Q: What is the target?

A: It is a DNA-binding transcriptional regulator of the HxlR family, from Acidobacteriaceae.

Q: Here is its sequence: MSKTVAMSLRLDRVLLDQIAGQWTLLVLGALCDNEGRARFNAIKRAVPGISQKTLTQCLRQLERNGLVQRRVLTQSPLGVEYSFTKLGDTLETPVAALYEWTATYSAAVRAAQARYDGKTCKK

And here is the starting design, a 68-residue minibinder: GPITYADLRAAFREALERTGGKVSADDASEYIFPHFAYRLPDGEWARFEKLWARFERDLRAELARRAQ

Structure prediction before any mutation:
Amino acid sequence: MSKTVAMSLRLDRVLLDQIAGQWTLLVLGALCDNEGRARFNAIKRAVPGISQKTLTQCLRQLERNGLVQRRVLTQSPLGVEYSFTKLGDTLETPVAALYEWTATYSAAVRAAQARYDGKTCKK
Amino acid sequence: GPITYADLRAAFREALERTGGKVSADDASEYIFPHFAYRLPDGEWARFEKLWARFERDLRAELARRAQ
């Protein structure tokens, strides 16, 4: 029987800042939803409100991290495709876990927010 | 040098050539935009975005006319 995982594991804050921003997490989720591979415009459609600039910057950072690779499609179809690398595939589990947590507990969190806001609101 | 409107037009011509004139506005845009944006320095984004907005509008209008 293993011992509990020690919480003394140090968080790499630089890496976290690079991958855990709201737009970057949504971009990672879009890739996960497309079996780890998607064209630029498909990602943009899957992340409502993301600008072309923000998407480009997210994908450049992920490529710089070795998590995503870029392929120019010069025939049929014409465009640019992004896919997880082998290292990037390791992100599927933690991203999916975070998405599942929000899906499971968002109603409870919103109820707690409403109770907090009701306690601080003067009648 | 700085990206120009002519550079974008040349890339659009290439997209038309590669597809035999049968490219959607979305596919042409996806081929062209990331190509120029891929290594764009941060200080050049404001200028590029204005240029791109003008170009993309013209590209969509041209493809719409070709479809008539």

Which site does it face?

A: The site spans the target's helical residues Phe40, Asn41 and several from Gln52 to Arg60, strand residues including Arg39, Arg70 and Val80, and the loop from Thr74 to Leu78. All structures and binding effects here are computed with a model, not measured.

Q: The first round tries Glu49Tyr, in the binder's third helix. What happens?

A: Predicted binding is reduced. Glu49 lies against the target's Lys53, whereas tyrosine only grazes Ser51 and Gln52. An acid probably suits that positive neighbor better.

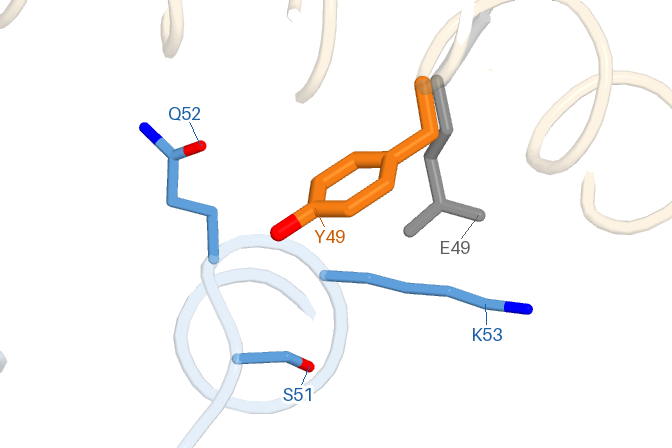
Glu49Tyr near the target's Ser51, Gln52 and Lys53, with the old side chain gray, the new one orange and target residues blue. Each close-up shows one of several predicted models, with close polar atoms joined by dashes; the text counts only contacts that most of the models share.

Q: What about Trp52Leu, in the same helix?

A: It is predicted to be deleterious. Tryptophan just brushes the target's Gln52, and leucine makes no lasting contact. The binder's Asp27 also loses its salt bridge to the target's Arg39, so the large ring may help position the binder's helices.

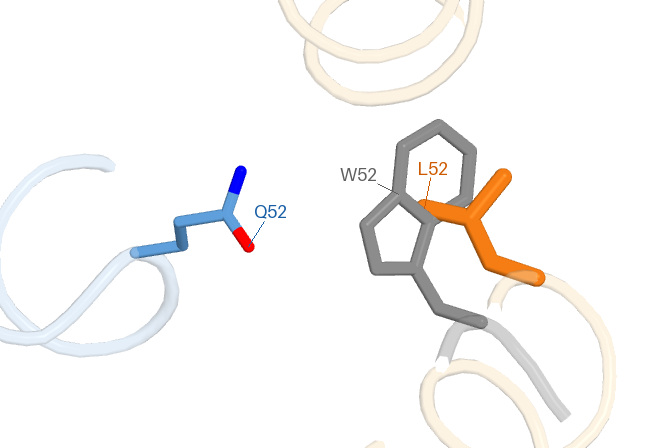
Trp52Leu beside the target's Gln52.

Q: And Asp26Lys and Ser29Ala in the second helix, with Asp42Ala in the third?

A: Predicted affinity decreases. Asp26's backbone hydrogen bond to the target's Asn41 disappears, and the lysine sits near the target's Arg45, a likely repulsion. Ala42 gives up a hydrogen bond to the target's Gln57, while position 29 has no steady contact either way. The blame cannot be divided.

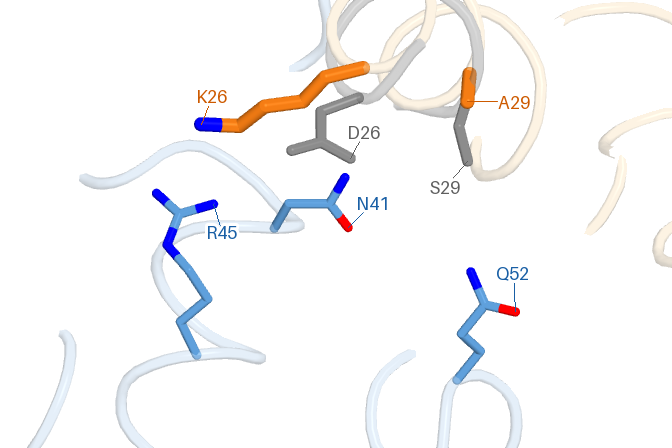
Asp26Lys and Ser29Ala with the target's Asn41, Arg45 and Gln52.

Q: How does Arg18His, in the first helix, fare?

A: It is predicted to be neutral, so the parent sequence stays. Histidine rests against the target's Thr74 and Leu78, which arginine only skims, but the closer fit brings no evident gain.

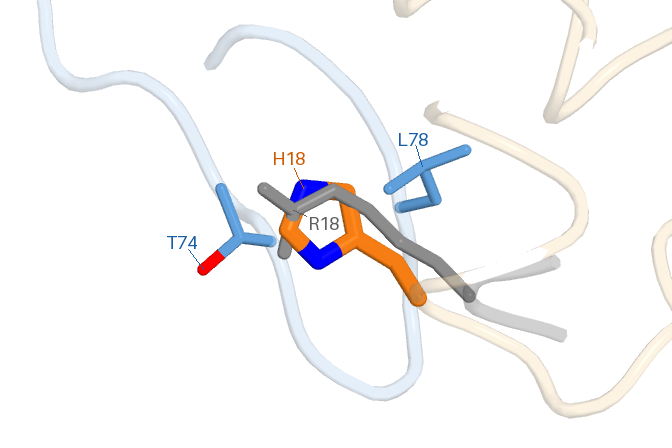
Arg18His next to the target's Thr74 and Leu78.

Q: What does Asp42Glu do in the third helix?

A: Predicted binding is improved, and this becomes the parent sequence. Glutamate keeps the hydrogen bond to the target's Gln57 and adds a salt bridge to Lys53. Its extra methylene presumably lets the same charge reach both.

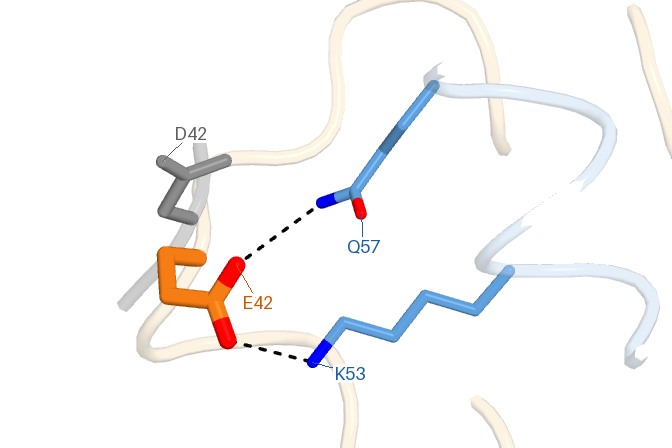
Asp42Glu with the target's Lys53 and Gln57.

Q: Next is Tyr31Gln, in the second helix.

A: That is expected to be a much weaker binder. Tyrosine covers the target's Val72, Thr74, Leu78 and Gly79, while glutamine retains only Leu78 and Gly79. This largely nonpolar patch seems to favor a broad ring over a slim polar chain.

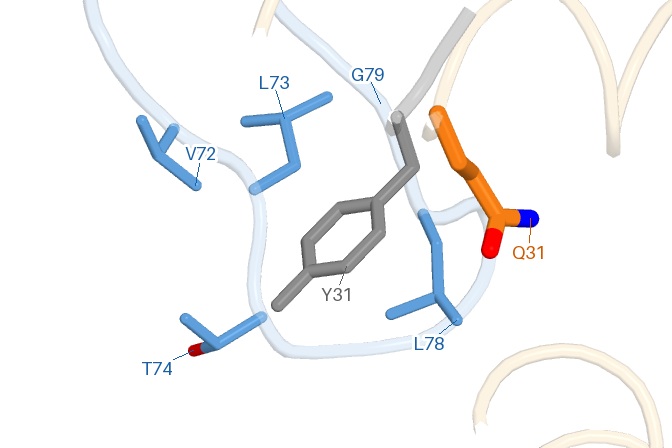
Tyr31Gln against the target's Val72, Leu73, Thr74, Leu78 and Gly79.

Q: What of Glu30Met and Ala37Asn in the second helix, together with Trp52Asn?

A: Predicted affinity falls sharply, and the model cannot place the binder reliably. In the parent sequence, Glu30 forms a salt bridge with the target's Arg39 and hydrogen bonds to the backbone of Asn41 and Val80, which methionine cannot reproduce. Ala37 and Trp52 touch the target only lightly, but their replacements may also contribute.

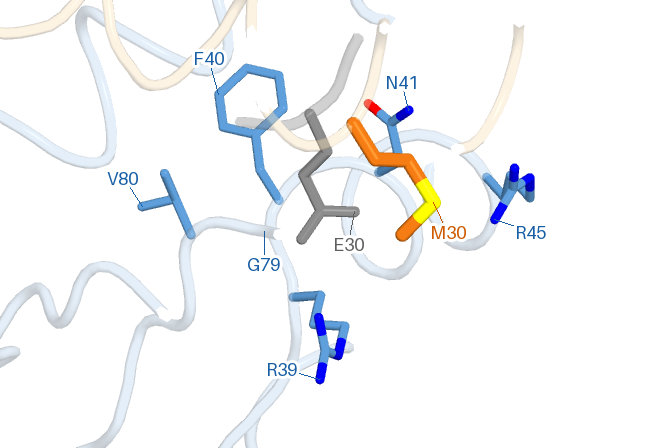
Glu30Met with the target's Arg39, Phe40, Asn41, Arg45, Gly79 and Val80.

Q: And Asp27Tyr, also in the second helix?

A: The change is predicted to be deleterious. It trades a salt bridge with the target's Arg39 for a glancing contact with Leu78, suggesting that charge is worth more than bulk here.

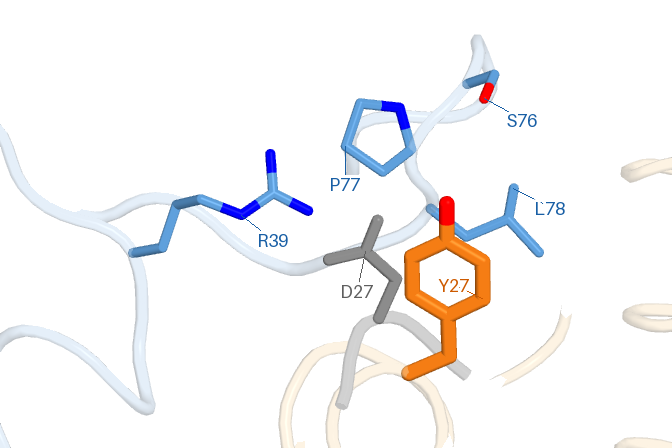
Asp27Tyr near the target's Arg39, Ser76, Pro77 and Leu78.

Q: Now take Tyr38Thr in the second helix, Pro41Glu in the following loop and Lys50Arg in the third helix.

A: Together they are predicted to be beneficial, and all three enter the parent sequence. The contacts do not explain why. Tyr38 lies against the target's Arg60, Glu63 and Arg70, hydrogen bonding to Arg60 and Glu63, whereas threonine makes only faint contacts. The binder's Glu41 grazes the target's Arg60, perhaps a favorable charge pairing, and position 50 has no steady contact. No single change can be credited.

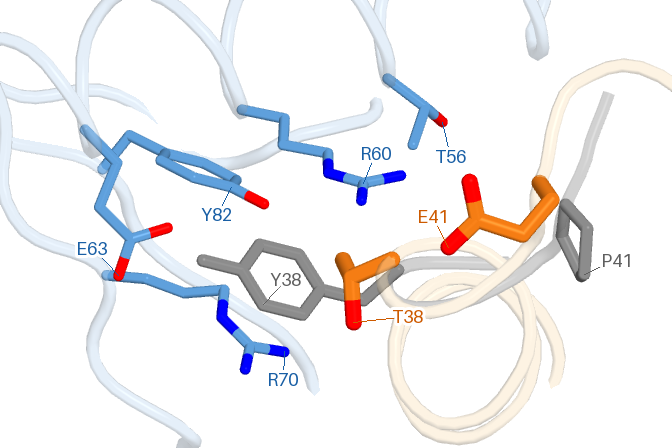
Tyr38Thr and Pro41Glu with the target's Thr56, Arg60, Glu63, Arg70 and Tyr82.

Q: What comes of Tyr31Met, Phe33Asp and Pro34Asn, all in the second helix?

A: Predicted binding is greatly reduced. Met31 loses the target's Val72, and positions 33 and 34 both lose the target's Phe40. Asp33 gains a hydrogen bond to the target's Gln52, and Asn34 bonds to Arg70 and Tyr82, but these apparently cannot replace the nonpolar contact.

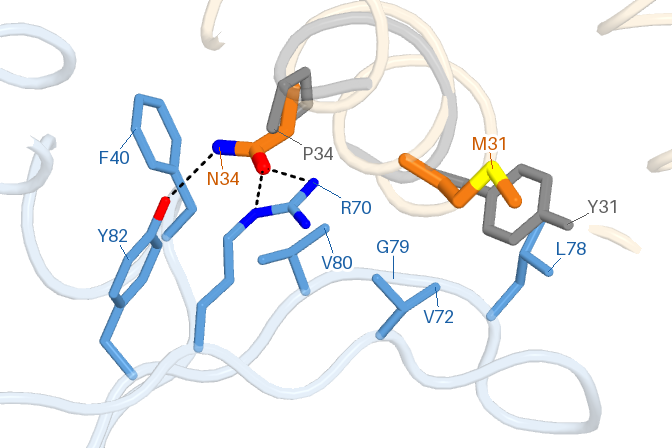
Tyr31Met and Pro34Asn among the target's Phe40, Arg70, Val72, Leu78, Gly79, Val80 and Tyr82.

Q: Back in the first helix, what does Arg18Leu do?

A: Predicted binding is essentially unchanged, and Arg18 stays. In this parent sequence arginine touches the target's Thr74 and Leu78, and so does leucine. As with histidine, the position appears tolerant.

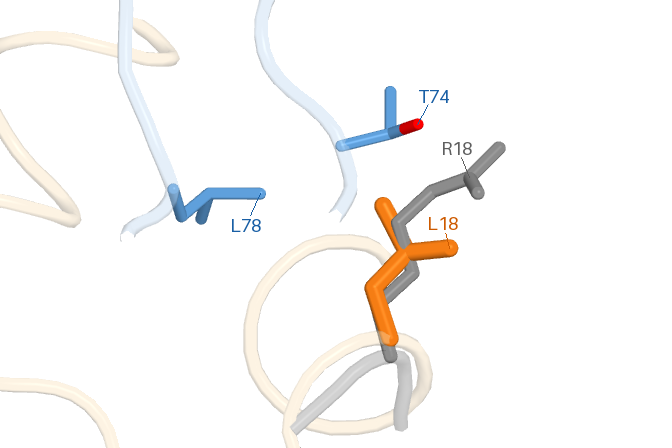
Arg18Leu beside the target's Thr74 and Leu78.

Q: How about Asp27Met, Glu30Met and Tyr31Val along the second helix?

A: The variant is expected to be a far weaker binder, with no dependable binding geometry. Both acids that pair with the target's Arg39 are gone, along with the ring over Val72 and Leu78. Any of these losses could matter.

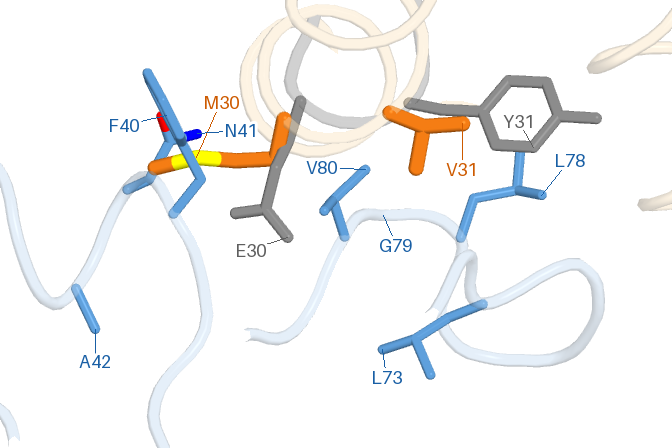
Glu30Met and Tyr31Val, laid onto the earlier design's pose, with the target's Phe40, Asn41, Ala42, Leu73, Leu78, Gly79 and Val80.

Q: And Glu30His on its own?

A: Predicted affinity decreases. Histidine still touches the target's Phe40 and Asn41, but loses the Arg39 salt bridge and the hydrogen bonds to Asn41 and Val80. Filling the space is apparently not enough.

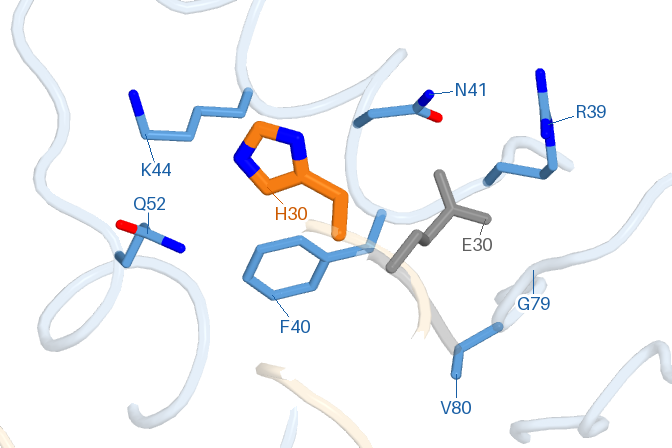
Glu30His with the target's Arg39, Phe40, Asn41, Lys44, Gln52, Gly79 and Val80.

Q: What follows from Thr19Lys, in the first helix?

A: It is predicted to be deleterious. Lysine keeps threonine's contact with the target's Leu78 and adds hydrogen bonds to Ser76 and the Gln75 backbone. However, the binder's Asp26 loses its bond to the target's Asn41, and Glu30 shifts its backbone bonding from the target's Val80 to Phe40. The new, probably exposed bonds may not repay that disturbance.

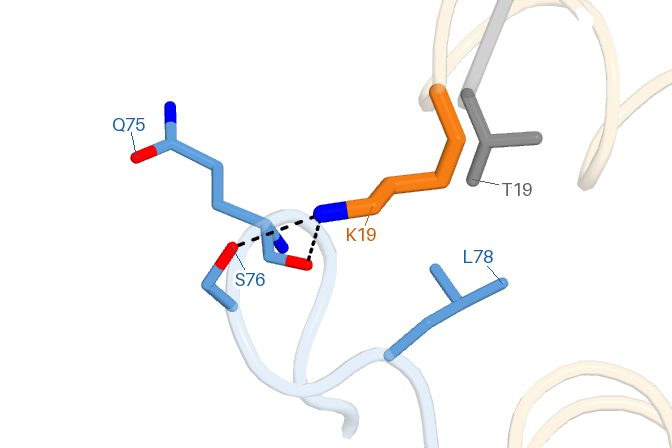
Thr19Lys by the target's Gln75, Ser76 and Leu78.

Q: What about Pro34Val, within the second helix?

A: Predicted affinity increases greatly, making this the parent sequence. Valine touches the same target residues as proline, Phe40 and Val80. Meanwhile the binder's Thr38 gains a hydrogen bond to the target's Arg70, and Glu30 gains one to the target's Phe40 backbone. Replacing proline restores a backbone NH, which may let the helix settle better while keeping a compact nonpolar contact.

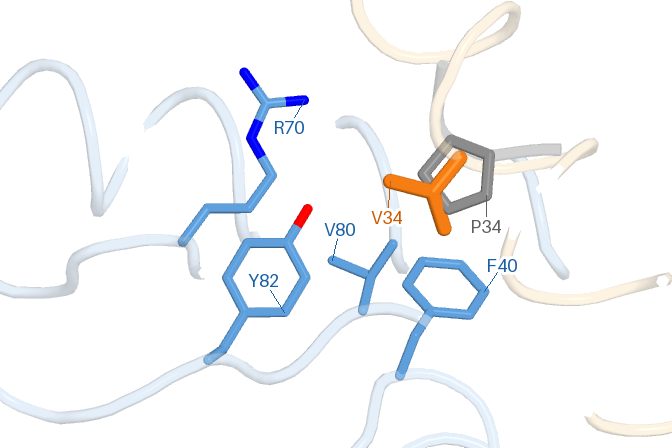
Pro34Val with the target's Phe40, Arg70, Val80 and Tyr82.

Q: And Glu30Ser, in that helix?

A: Predicted binding is strongly reduced. Serine touches the target's Phe40 and hydrogen bonds to Asn41, but it is uncharged and probably too short to bridge Arg39 and Val80. The binder's Asp27 also loses its salt bridge, and Phe33 its contact with the target's Phe40, so Glu30 seems to anchor its neighbors.

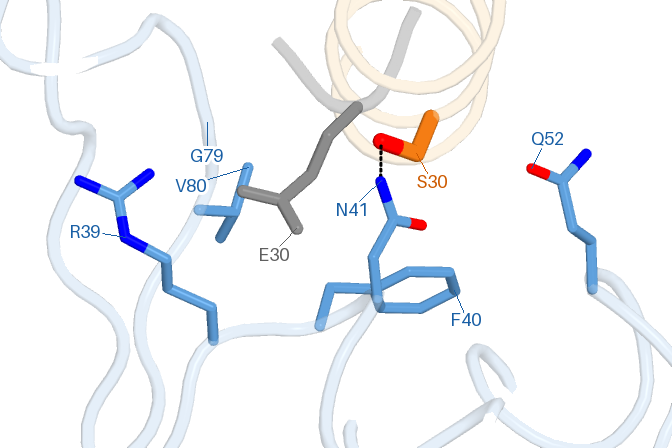
Glu30Ser with the target's Arg39, Phe40, Asn41, Gln52, Gly79 and Val80.

Q: What happens with Ala10Glu in the first helix, plus Val34Phe and Ala37Thr in the second?

A: This is expected to be a weaker binder. Phe34 keeps the target's Val80 but leaves Phe40 for Arg70 and Val72, and the binder's Thr38 no longer rests against that arginine. Thr37 adds a backbone hydrogen bond to the target's Arg60, while position 10 stays off the interface. The ring may be too bulky, though this round does not isolate it.

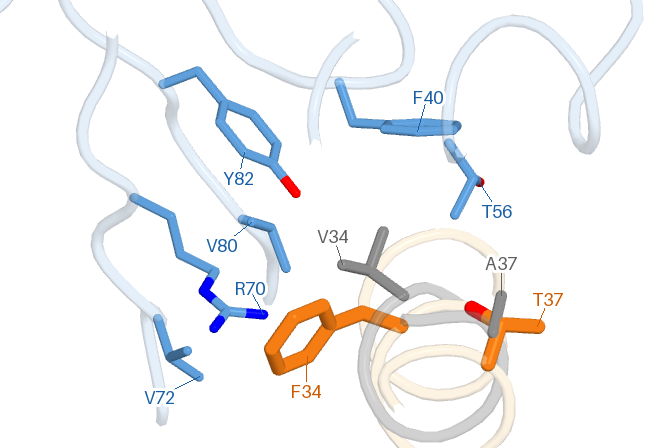
Val34Phe and Ala37Thr with the target's Phe40, Thr56, Arg70, Val72, Val80 and Tyr82.

Q: How does Phe33Trp, in the second helix, compare?

A: It is predicted to be neutral, and Phe33 is kept. Tryptophan preserves the contacts with the target's Phe40 and Gln52 and adds a hydrogen bond to Thr56, while the binder's Glu30 loses one to the target's Phe40 backbone. Either ring seems to serve.

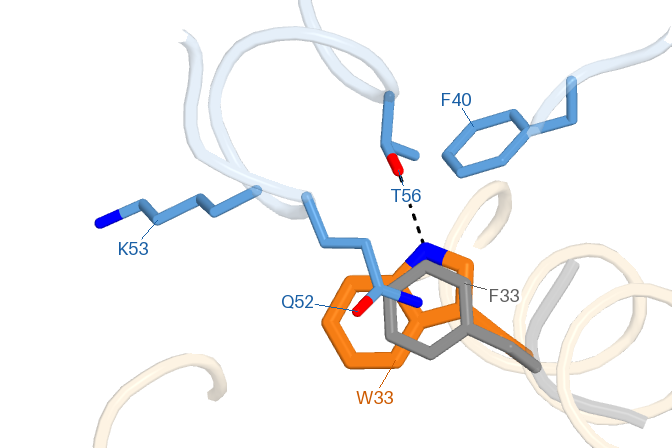
Phe33Trp with the target's Phe40, Gln52, Lys53 and Thr56.

Q: And Arg18Trp and Glu30Gln, with Leu40Val in the binder's loop?

A: The set is predicted to be strongly deleterious. Trp18 adds contact with the target's Leu78, and Val40 keeps the backbone hydrogen bond to Arg60. Gln30 resembles glutamate in shape, yet loses the salt bridge to the target's Arg39 and the backbone hydrogen bonds. Given the histidine and serine results, it is the likeliest cause, though not an isolated one.

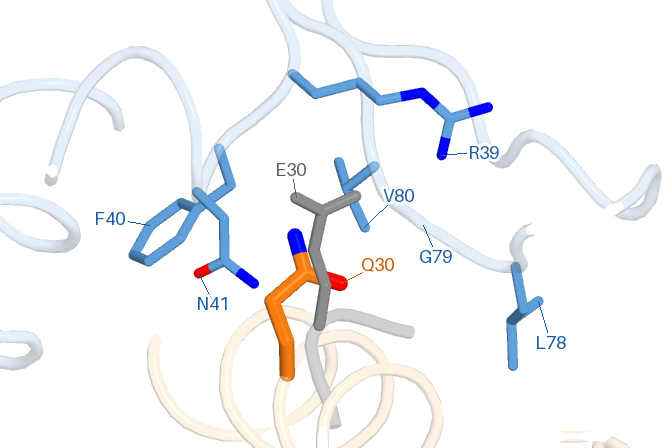
Glu30Gln with the target's Arg39, Phe40, Asn41, Leu78, Gly79 and Val80.

Q: Which design is best overall?

A: It is the one carrying Pro34Val, Tyr38Thr, Pro41Glu, Asp42Glu and Lys50Arg. Its predicted binding is much improved over the start, and its modelled interface is confident.

The sequence is: GPITYADLRAAFREALERTGGKVSADDASEYIFVHFATRLEEGEWARFERLWARFERDLRAELARRAQ

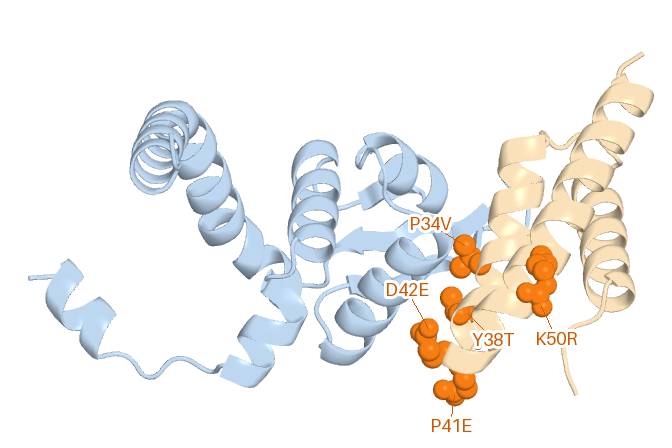
The whole final complex, with the target pale blue, the binder pale orange and side chains that differ from the start as orange spheres.

Q: So what does this target want from a binder?

A: The predictions favor an interface centered on the binder's second helix. Glu30 pairs with the target's Arg39 and bonds to the backbone of Phe40, Asn41 and Val80, with the binder's Asp27 sharing the arginine. Beside these acids, they favor Tyr31 over the target's Val72 and Leu78, an aromatic ring at 33 against the target's Phe40, and valine rather than proline at 34.

Farther along, the binder's Thr38 meets the target's Arg70, and Glu42 has the length to reach the target's Lys53 and Gln57. The binder's Thr19, Glu49 and Trp52 are worth keeping, while position 18 is flexible.

The predictions argue against removing the acids that face the target's Arg39, or trading nonpolar contact for extra hydrogen bonds. From combined changes only, they also caution against a positive charge at binder position 26 and a bulky ring at 34.